Researcher: The target is a response regulator transcription factor from an unclassified Variovorax, possibly just one domain of it: MSPSDLTVFVIDDDAAIRSSMERLIRSVGWRVESFASADAFLERLPVAGTCCLLLDVQLPGTTGVALQDLMCEQEWELPVVFLTGQGDVPTCAASMKKGAVDFLLKPVDDELLIGALRRGLERDVARREREAHRHGLQAHLDSLSPRERQVMDGVLCGRLNKQIASDMEISEKTVKVHRGRVMEKMGVRSVAELVSLCGADLVARASAAKRESAPAD

The starting binder is a nanobody: EVQLVESGGGLVQAGGSLRLSCAASGFTVGSYIMYWYRQAPGKEREWVAAIRKDGSTNYADSVKGRFTISRDNSKNTVYLQMNSLKPEDTAVYYCNVLLKGPDGLSYLYWGQGTQVTVSS

Predicted starting complex, target first:
């Protein structure tokens, strides 16, 4: 990932802090956007690409802790590094428990700050990779016909072609045709690869849905 | 489509009361944190109140004890009861919500706002 593809968002109501952080972050080759308030940052949404938030705890209006709470509650996985002028062990512990990358006190050593931001950016790369995989899997699933999806679910549950055919009231030859199309559309060459691609969650859902409808539809 | 429509603003004498409504569509208000903000002429928009998924509420210091945020899930509506109004409460009042769109990105949706004017 090129440094120019990475963005740090700085939220601090102190203009001198914003200016010094912008200079430091640009010196590493990262993009930076700074905001005087959490509310100004929220108005910048949507934010795309790989990013990390450098967030002051004590902000007028929506506090840094309140912004973290919002992100957690809405499952918004933007990595956060806190930077604050006051040490507060309970606030630090709570913020880290909620998943902050780090909690740093002003003044902070430049190398320590950049290290924390790098860890945040690396966490966001991993998040984006997971999201891309999920979207790719969904595209494969969306390419299946209803019949092909039923056959795939049977395969994920470990059912034999005869059992799938009986459940769907079609011939075993037709099941084999659908199964071949499922493998092709899903881009896999084996049942093991299909299970690996779909993951435990989709296999568990196929098994639960079958148990719920007990006899074949 | 997500929409937020505020209503209930108007002209009121200092010490008076108003109740604002924020009617939502495209999502269920009880499933998200709902906020009230306000913007006075020439000033930045500021947070006023929030109601969380579990019904707990938070207020800006400037309105604490005078304003009450609430919701009615059956009407998909959030309210702001404003009592003991002061001229400094004069502003356009907005509701908002943060939602994840189908592209996986987070979006902040605002209503168009409702004017509250408090005369002395």
């Amino acid at each position: 990932m090129s440094p120019s593809d990475l963005t740090v968002f700085v939220i601090d109501d102190d203009a001198a802090i914003r200016s010094s952080m912008e200079r430091l972050i640009r010196s590493v080759g990262w993009r930076v956007e700074s905001f005087a308030s959490a509310d100004a940052f929220l108005e910048r949404l949507p934010v795309a690409g790989t990013c990390c938030l450098l967030l002051d705890v004590q902000l007028p209006g929506t506090t840094g802790v309140a912004l973290q709470d919002l992100m957690c509650e809405q499952e918004w996985e933007l990595p956060v590094v806190f930077l604050t002028g006051q040490g507060d062990v309970p606030t630090c512990a709570a913020s880290m428990k909620k998943g902050a990358v780090d909690f740093l006190l002003k003044p902070v050593d430049d190398e320590l700050l950049i290290g924390a931001l790098r860890r945040g950016l690396e966490r966001d790369v991993a998040r984006r990779e997971r999201e891309a995989h999920r979207h790719g899997l969904q595209a494969h699933l969306d390419s299946l016909s209803p019949r092909e999806r039923q056959v795939m679910d049977g395969v994920l549950c470990g059912r034999l072609n005869k059992q799938i055919a009986s459940d769907m009231e079609i011939s075993e030859k037709t099941v084999k045709v659908h199964r071949g199309r499922v493998m092709e559309k899903m881009g896999v060459r084996s049942v093991a690869e299909l299970v690996s691609l779909c993951g435990a969650d989709l296999v568990a859902r196929a098994s639960a849905a079958k148990r719920e409808s007990a006899p074949a539809d | 489509e997500v929409q937020l429509v505020e209503s209930g603003g108007g002209l009121v004498q200092a010490g008076g009361s108003l109740r604002l409504s924020c009617a939502a569509s495209g999502f269920t208000v009880g499933s998200y944190i709902m906020y009230w903000y306000r913007q006075a002429p020439g000033k930045e928009r500021e947070w006023v109140a929030a109601i969380r998924k579990d019904g707990s509420t938070n207020y800006a210091d400037s309105v604490k004890g005078r304003f009450t945020i609430s919701r009615d899930n059956s009407k998909n509506t959030v309210y702001l009861q404003m009592n003991s109004l002061k001229p400094e409460d004069t502003a356009v009042y907005y509701c908002n919500v943060l939602l994840k769109g189908p592209d996986g990105l987070s979006y902040l949706y605002w209503g168009q706002g409702t004017q509250v004017t408090v005369s002395s």

Where do they meet?

Modeller: Numbering runs sequentially along each chain, with no antibody scheme. The target offers a hydrophobic patch of L42, L45, P46, L70 and W76, alongside acidic D39, E43, E73 and E75. In the binder's CDR3, L98 and residues 105 to 108 cover much of that patch. CDR1 lies against target L70, E73 and Q74, CDR2 engages E73, and binder framework residue Y37 hydrogen-bonds to target D39. Each effect is judged from a predicted interface, so structures and outcomes alike are computed, not measured.

Researcher: So if I introduce S106→V in the binder, does binding go down?

Modeller: No, it is predicted to go up. Both side chains rest against target W76, but valine's branched hydrocarbon probably suits the indole ring better than a hydroxyl does. Binder W110 also gains contact with target E43. V106 is carried forward.

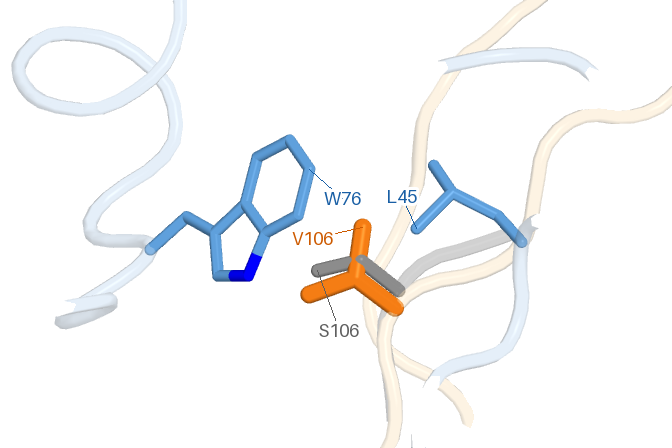
S106→V beside target L45 and W76, with the old side chain gray, the new one orange and target residues blue. The close-ups each come from a single predicted structure, whose polar contacts are dashed; the text follows the consensus of the predictions, so the two can differ.

Researcher: If you tried K53→H/L98→Q on that design, what would you anticipate?

Modeller: A large predicted decline. Binder K53 hydrogen-bonds to the backbone of target E73, while L98 sits against target L45, L70 and W76. The variant cannot be placed reliably. A polar glutamine may be costly among those hydrophobic residues, but either change could be responsible.

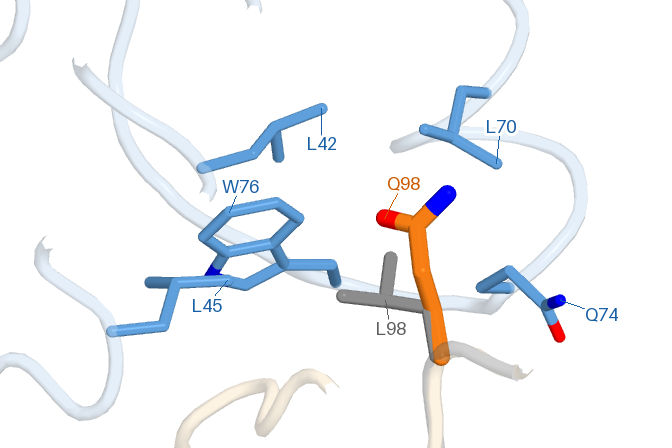
L98→Q laid onto the earlier design's pose, near target L45, L70 and W76.

Researcher: I'm tempted to drop L108→P from the panel. Would I miss a better binder?

Modeller: No, predicted binding falls sharply. Leucine contacts target L42 and E43, whereas proline meets L45. Binder L98 also loses target W76, and binder W110 loses E43, suggesting that proline's constrained backbone disturbs this CDR3 arrangement.

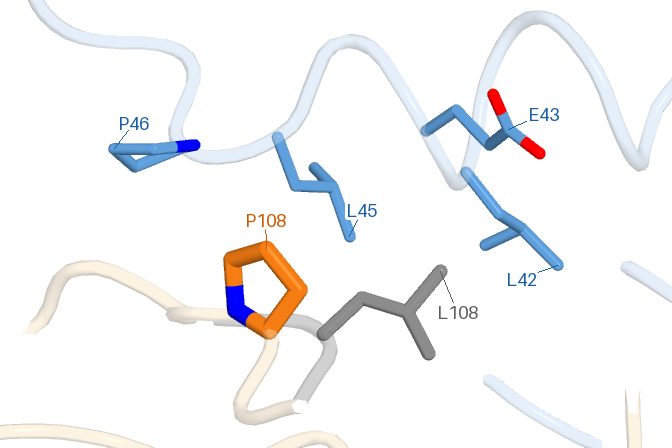
L108→P with target L42, E43, L45 and P46.

Researcher: If I introduce L98→V/L108→F, does binding go down?

Modeller: Yes, it drops steeply in the prediction. Between them, these binder leucines cover target L42, L45, L70 and W76. Shrinking one while enlarging the other may spoil the fit, but there is no dependable pose to inspect, and the two effects cannot be separated.

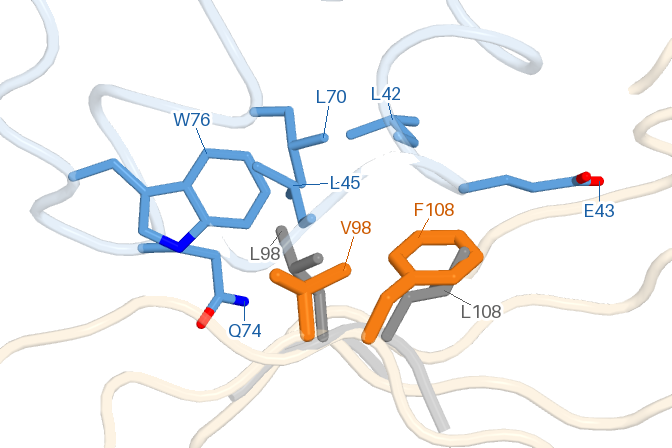
L98→V/L108→F among target L42, E43, L45, L70 and W76.

Researcher: What would you expect from L98→S/K100→P?

Modeller: Much weaker predicted binding. The original residues supply hydrophobic packing at 98 and a hydrogen bond from 100 to the backbone of target E75. Serine offers little nonpolar surface and proline restricts the loop, so both could hurt, though the variant's placement is too uncertain to tell.

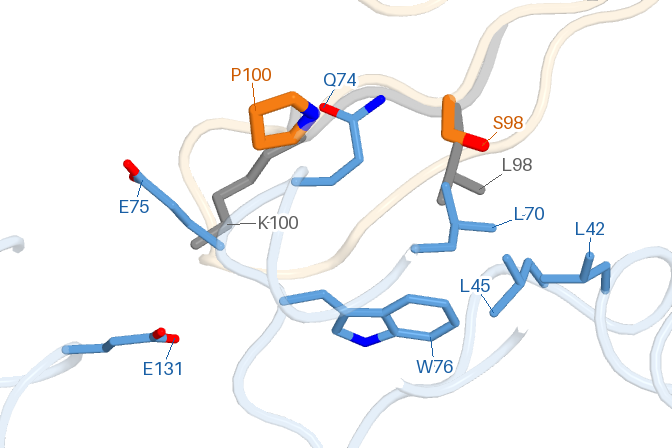
L98→S/K100→P laid onto the earlier design's pose, near target L70, E75 and W76.

Researcher: Would leaving out I33→R mean missing a better binder?

Modeller: Yes, keep it; it is predicted to bind better. In CDR1, isoleucine lies against target E73 and Q74. Arginine packs against L70 and E73 and forms a salt bridge with E73, while binder R52 loses its own. A long chain with a positive tip seems suited to this boundary between hydrophobic and acidic surface. The best design so far now carries R33 and V106.

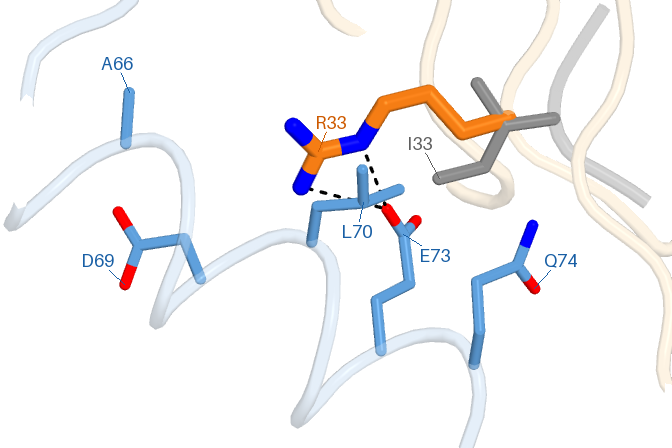
I33→R with target D69, L70, E73 and Q74.

Researcher: With R33 in place, does L108→P make binding go down?

Modeller: Yes, modelled binding drops heavily. Position 108 trades target L42 for L45. Farther away, binder R33 and R52 stop packing against target E73, and binder K53 loses a backbone hydrogen bond to it, so the disturbance appears to spread beyond CDR3.

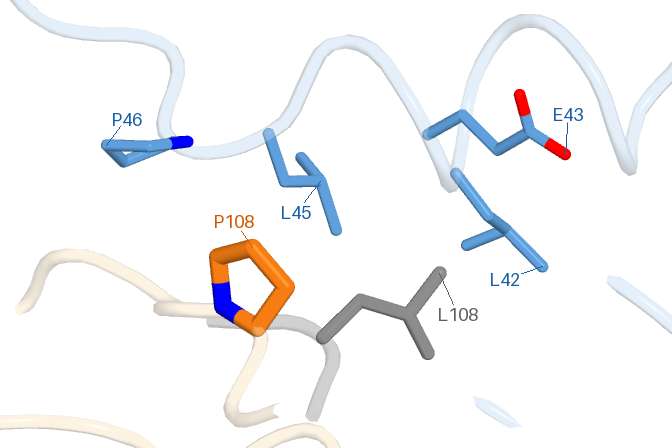
L108→P beside target L42, E43, L45 and P46.

Researcher: What outcome would you anticipate for Y35→V?

Modeller: A predicted decline. This CDR1 tyrosine leans on target L70, and valine, probably too short to reach, makes no consistent contact. The salt bridge to target E73 also passes from binder R33 back to R52. The variant is set aside.

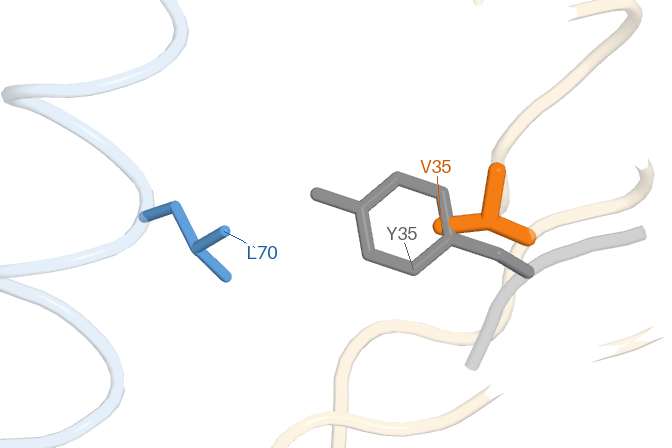
Y35→V near target L70.

Researcher: I'm tempted to skip the reversion V106→S. Would I miss an improvement?

Modeller: No, skip it; computed binding is far weaker. Either residue touches target W76, so the contacts alone don't explain the gap. Still, valine beats serine both with and without R33, which supports a preference for nonpolar surface against that ring.

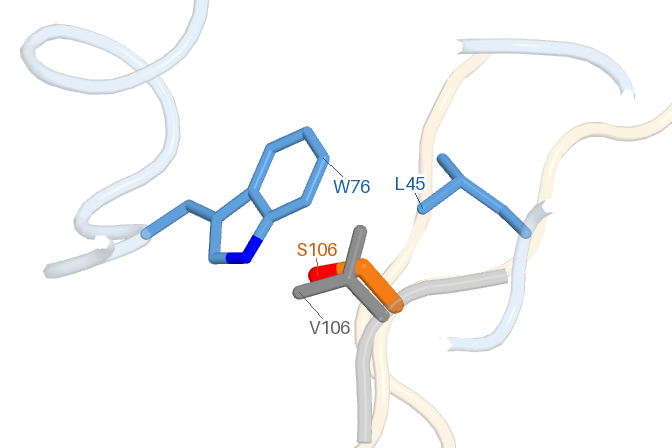
V106→S with target L45 and W76.

Researcher: If I introduce S31→D/Y107→I, does binding fall?

Modeller: Yes, a large fall is predicted. Binder S31 only grazes target Q74, and aspartate finds no lasting partner. Binder Y107 rests on target P46, which isoleucine hardly reaches. Aromatic rings pack well against proline, so that loss may matter, as may adding negative charge near an acidic site. A new salt bridge from binder K100 to target E131 does not compensate.

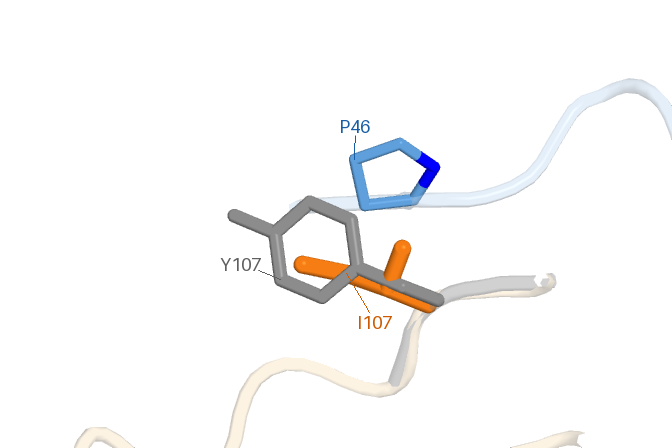
Y107→I beside target P46.

Researcher: If you tried K53→N, what would happen to binding?

Modeller: It is expected to weaken. In CDR2, K53 lies along target E73 and makes hydrogen bonds involving both backbones. Asparagine keeps none of this, and binder R33 also stops packing against E73. The shorter polar side chain probably cannot hold the loop against that spot.

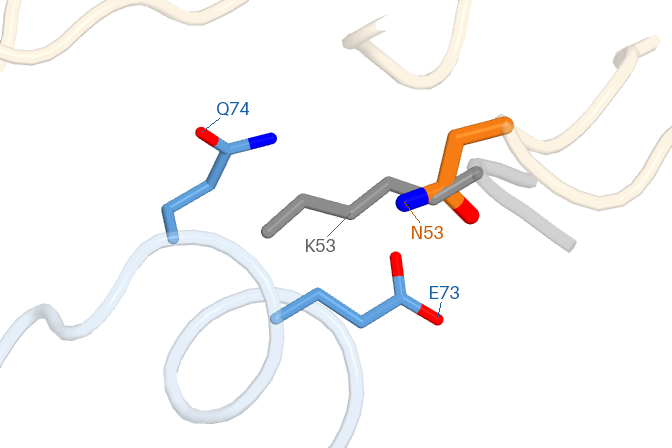
K53→N with target E73 and Q74.

Researcher: Would dropping K100→R/L105→I cost me a better binder?

Modeller: No, predicted binding is much worse. Binder K100 only brushes target E75; arginine forms a salt bridge with target E131 but comes close to the target's positive R134. Binder L105 packs against target P46 and A48, whereas isoleucine just skims P46 and V47. Repulsion, looser packing or both could be responsible.

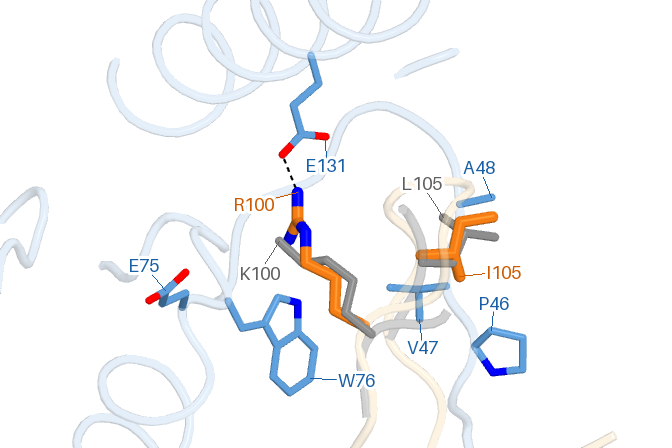
K100→R/L105→I with target P46, V47, A48, E75 and E131.

Researcher: So if I introduce Y35→V/L98→V, does binding go down?

Modeller: No, it goes up in the prediction. Position 35 again loses target L70. Position 98 gives up target W76 and a backbone hydrogen bond to Q74, and valine nestles among L42, L45 and L70. Binder R33 leaves target E73 to hydrogen-bond with T62, and binder W47 gains contact with target D39. The binder seems to settle differently on the patch.

Since Y35→V alone hurts the same design, L98→V makes the difference when V35 is present. Whether it would help alone is unknown. Both changes join the best design so far.

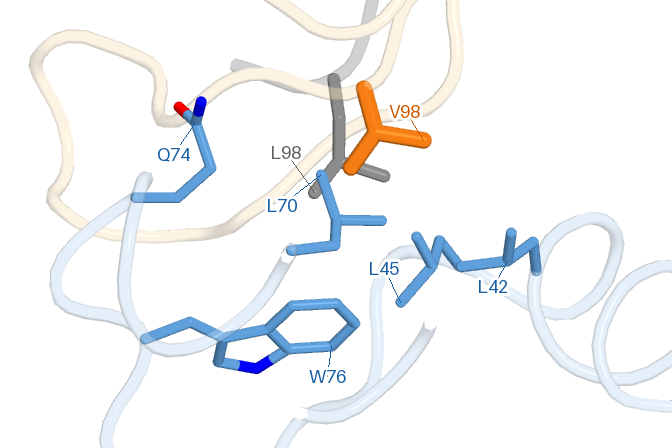
L98→V among target L42, L45, L70, Q74 and W76.

Researcher: What would you anticipate from R33→K/D103→V?

Modeller: A steep predicted decline. Binder R33 hydrogen-bonds to target T62 and packs against T62 and L70, while D103 in CDR3 scarcely meets target H135. Lysine keeps the charge but lacks arginine's reach and flat hydrogen-bonding group. That may matter, but with two changes and no trustworthy pose, the cause stays open.

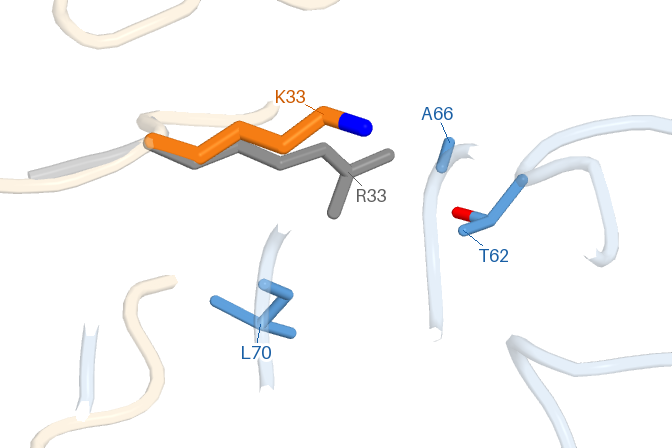
R33→K laid onto the earlier design's pose, near target T62, A66 and L70.

Researcher: I'm tempted to omit L108→P on this background. Would I miss a better binder?

Modeller: No, it is predicted to bind about the same. Leucine now contacts only target E43, and proline again meets L45. Binder V98 loses L45 but gains a backbone hydrogen bond to target Q74. Perhaps proline is tolerated because V98 now covers target L42, previously L108's job. The design keeps L108.

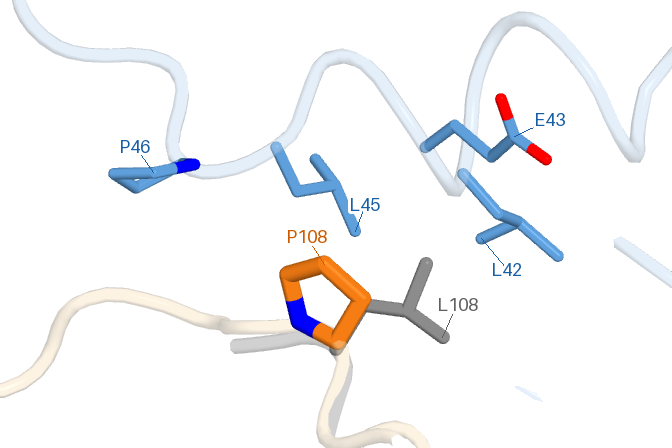
L108→P near target L42, E43, L45 and P46.

Researcher: If I put in K53→I, does binding drop?

Modeller: No, predicted binding holds steady. In this design binder K53 has only glancing contact with target E73, so there is probably less to lose than when asparagine replaces it in the earlier arrangement. Isoleucine packs against E73 without a clear benefit, and K53 stays.

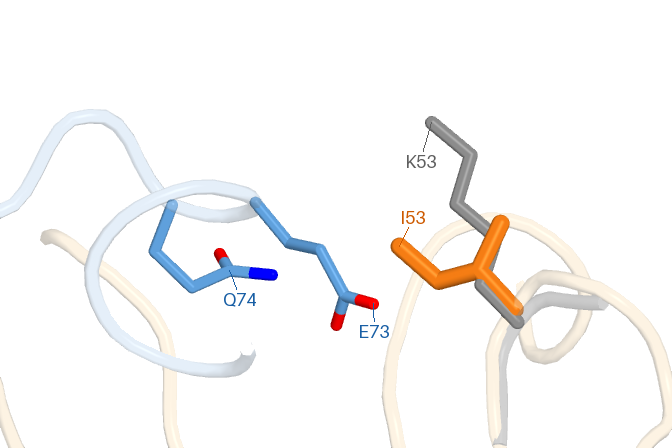
K53→I beside target E73 and Q74.

Researcher: And what would you expect of K53→R/Y107→A?

Modeller: A decline in modelled binding. Arginine makes fuller contact with target E73, but alanine gives up tyrosine's packing on target P46 and only grazes L45. Binder V98 loses L45 too. The missing ring is a plausible cause, though it is not isolated.

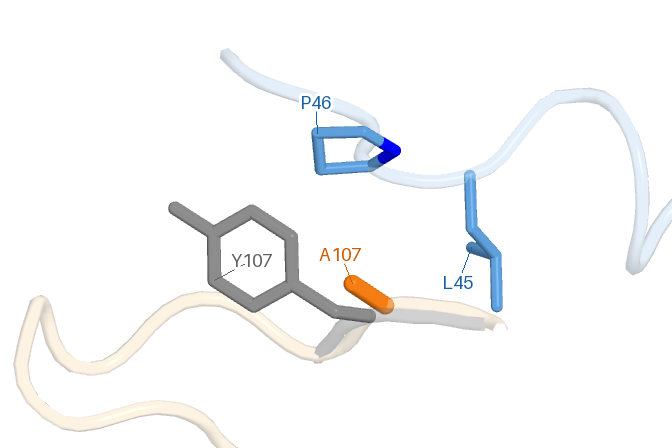
Y107→A with target L45 and P46.

Researcher: Which design comes out best overall?

Modeller: The one carrying I33→R/Y35→V/L98→V/S106→V. It has a confidently modelled interface and is predicted to bind far better than the start: EVQLVESGGGLVQAGGSLRLSCAASGFTVGSYRMVWYRQAPGKEREWVAAIRKDGSTNYADSVKGRFTISRDNSKNTVYLQMNSLKPEDTAVYYCNVVLKGPDGLVYLYWGQGTQVTVSS

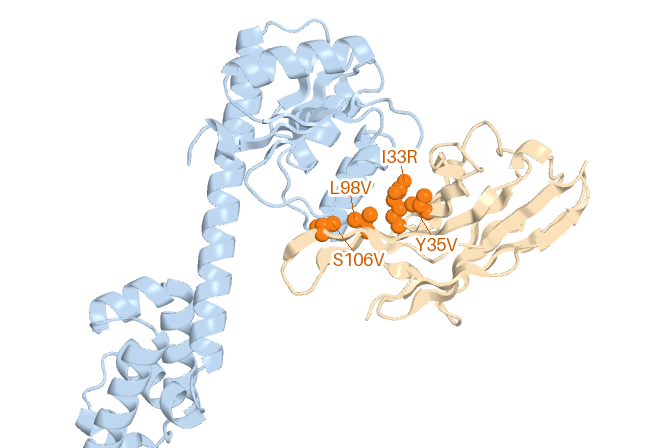
The whole final complex, with the target pale blue, the binder pale orange and side chains that differ from the start as orange spheres.

Researcher: What does this target want from a binder?

Modeller: The predictions favor a hydrophobic CDR3 face with polar partners around it. That means valine at binder 106 against target W76, and valine at 98, paired with V35, against target L42, L45 and L70. Arginine is favored at binder 33, where it can pack on L70 while reaching target E73 or T62. Binder L105 and Y107 cover target P46 and look worth keeping, although that evidence comes from paired changes. The binder's framework aromatics also take part, with Y37 and W47 at target D39 and W110 at target E43.

The predictions disfavor serine at binder 106 and, in the designs where they appear, asparagine at 53 and valine at 35 without V98. Polar residues at 98 are suspect, though seen only alongside other changes. Proline at 108 is at best neutral, and very costly when L108 is the residue covering target L42. Above all, they favor keeping the target's hydrophobic patch covered and choosing the side chains that share it together.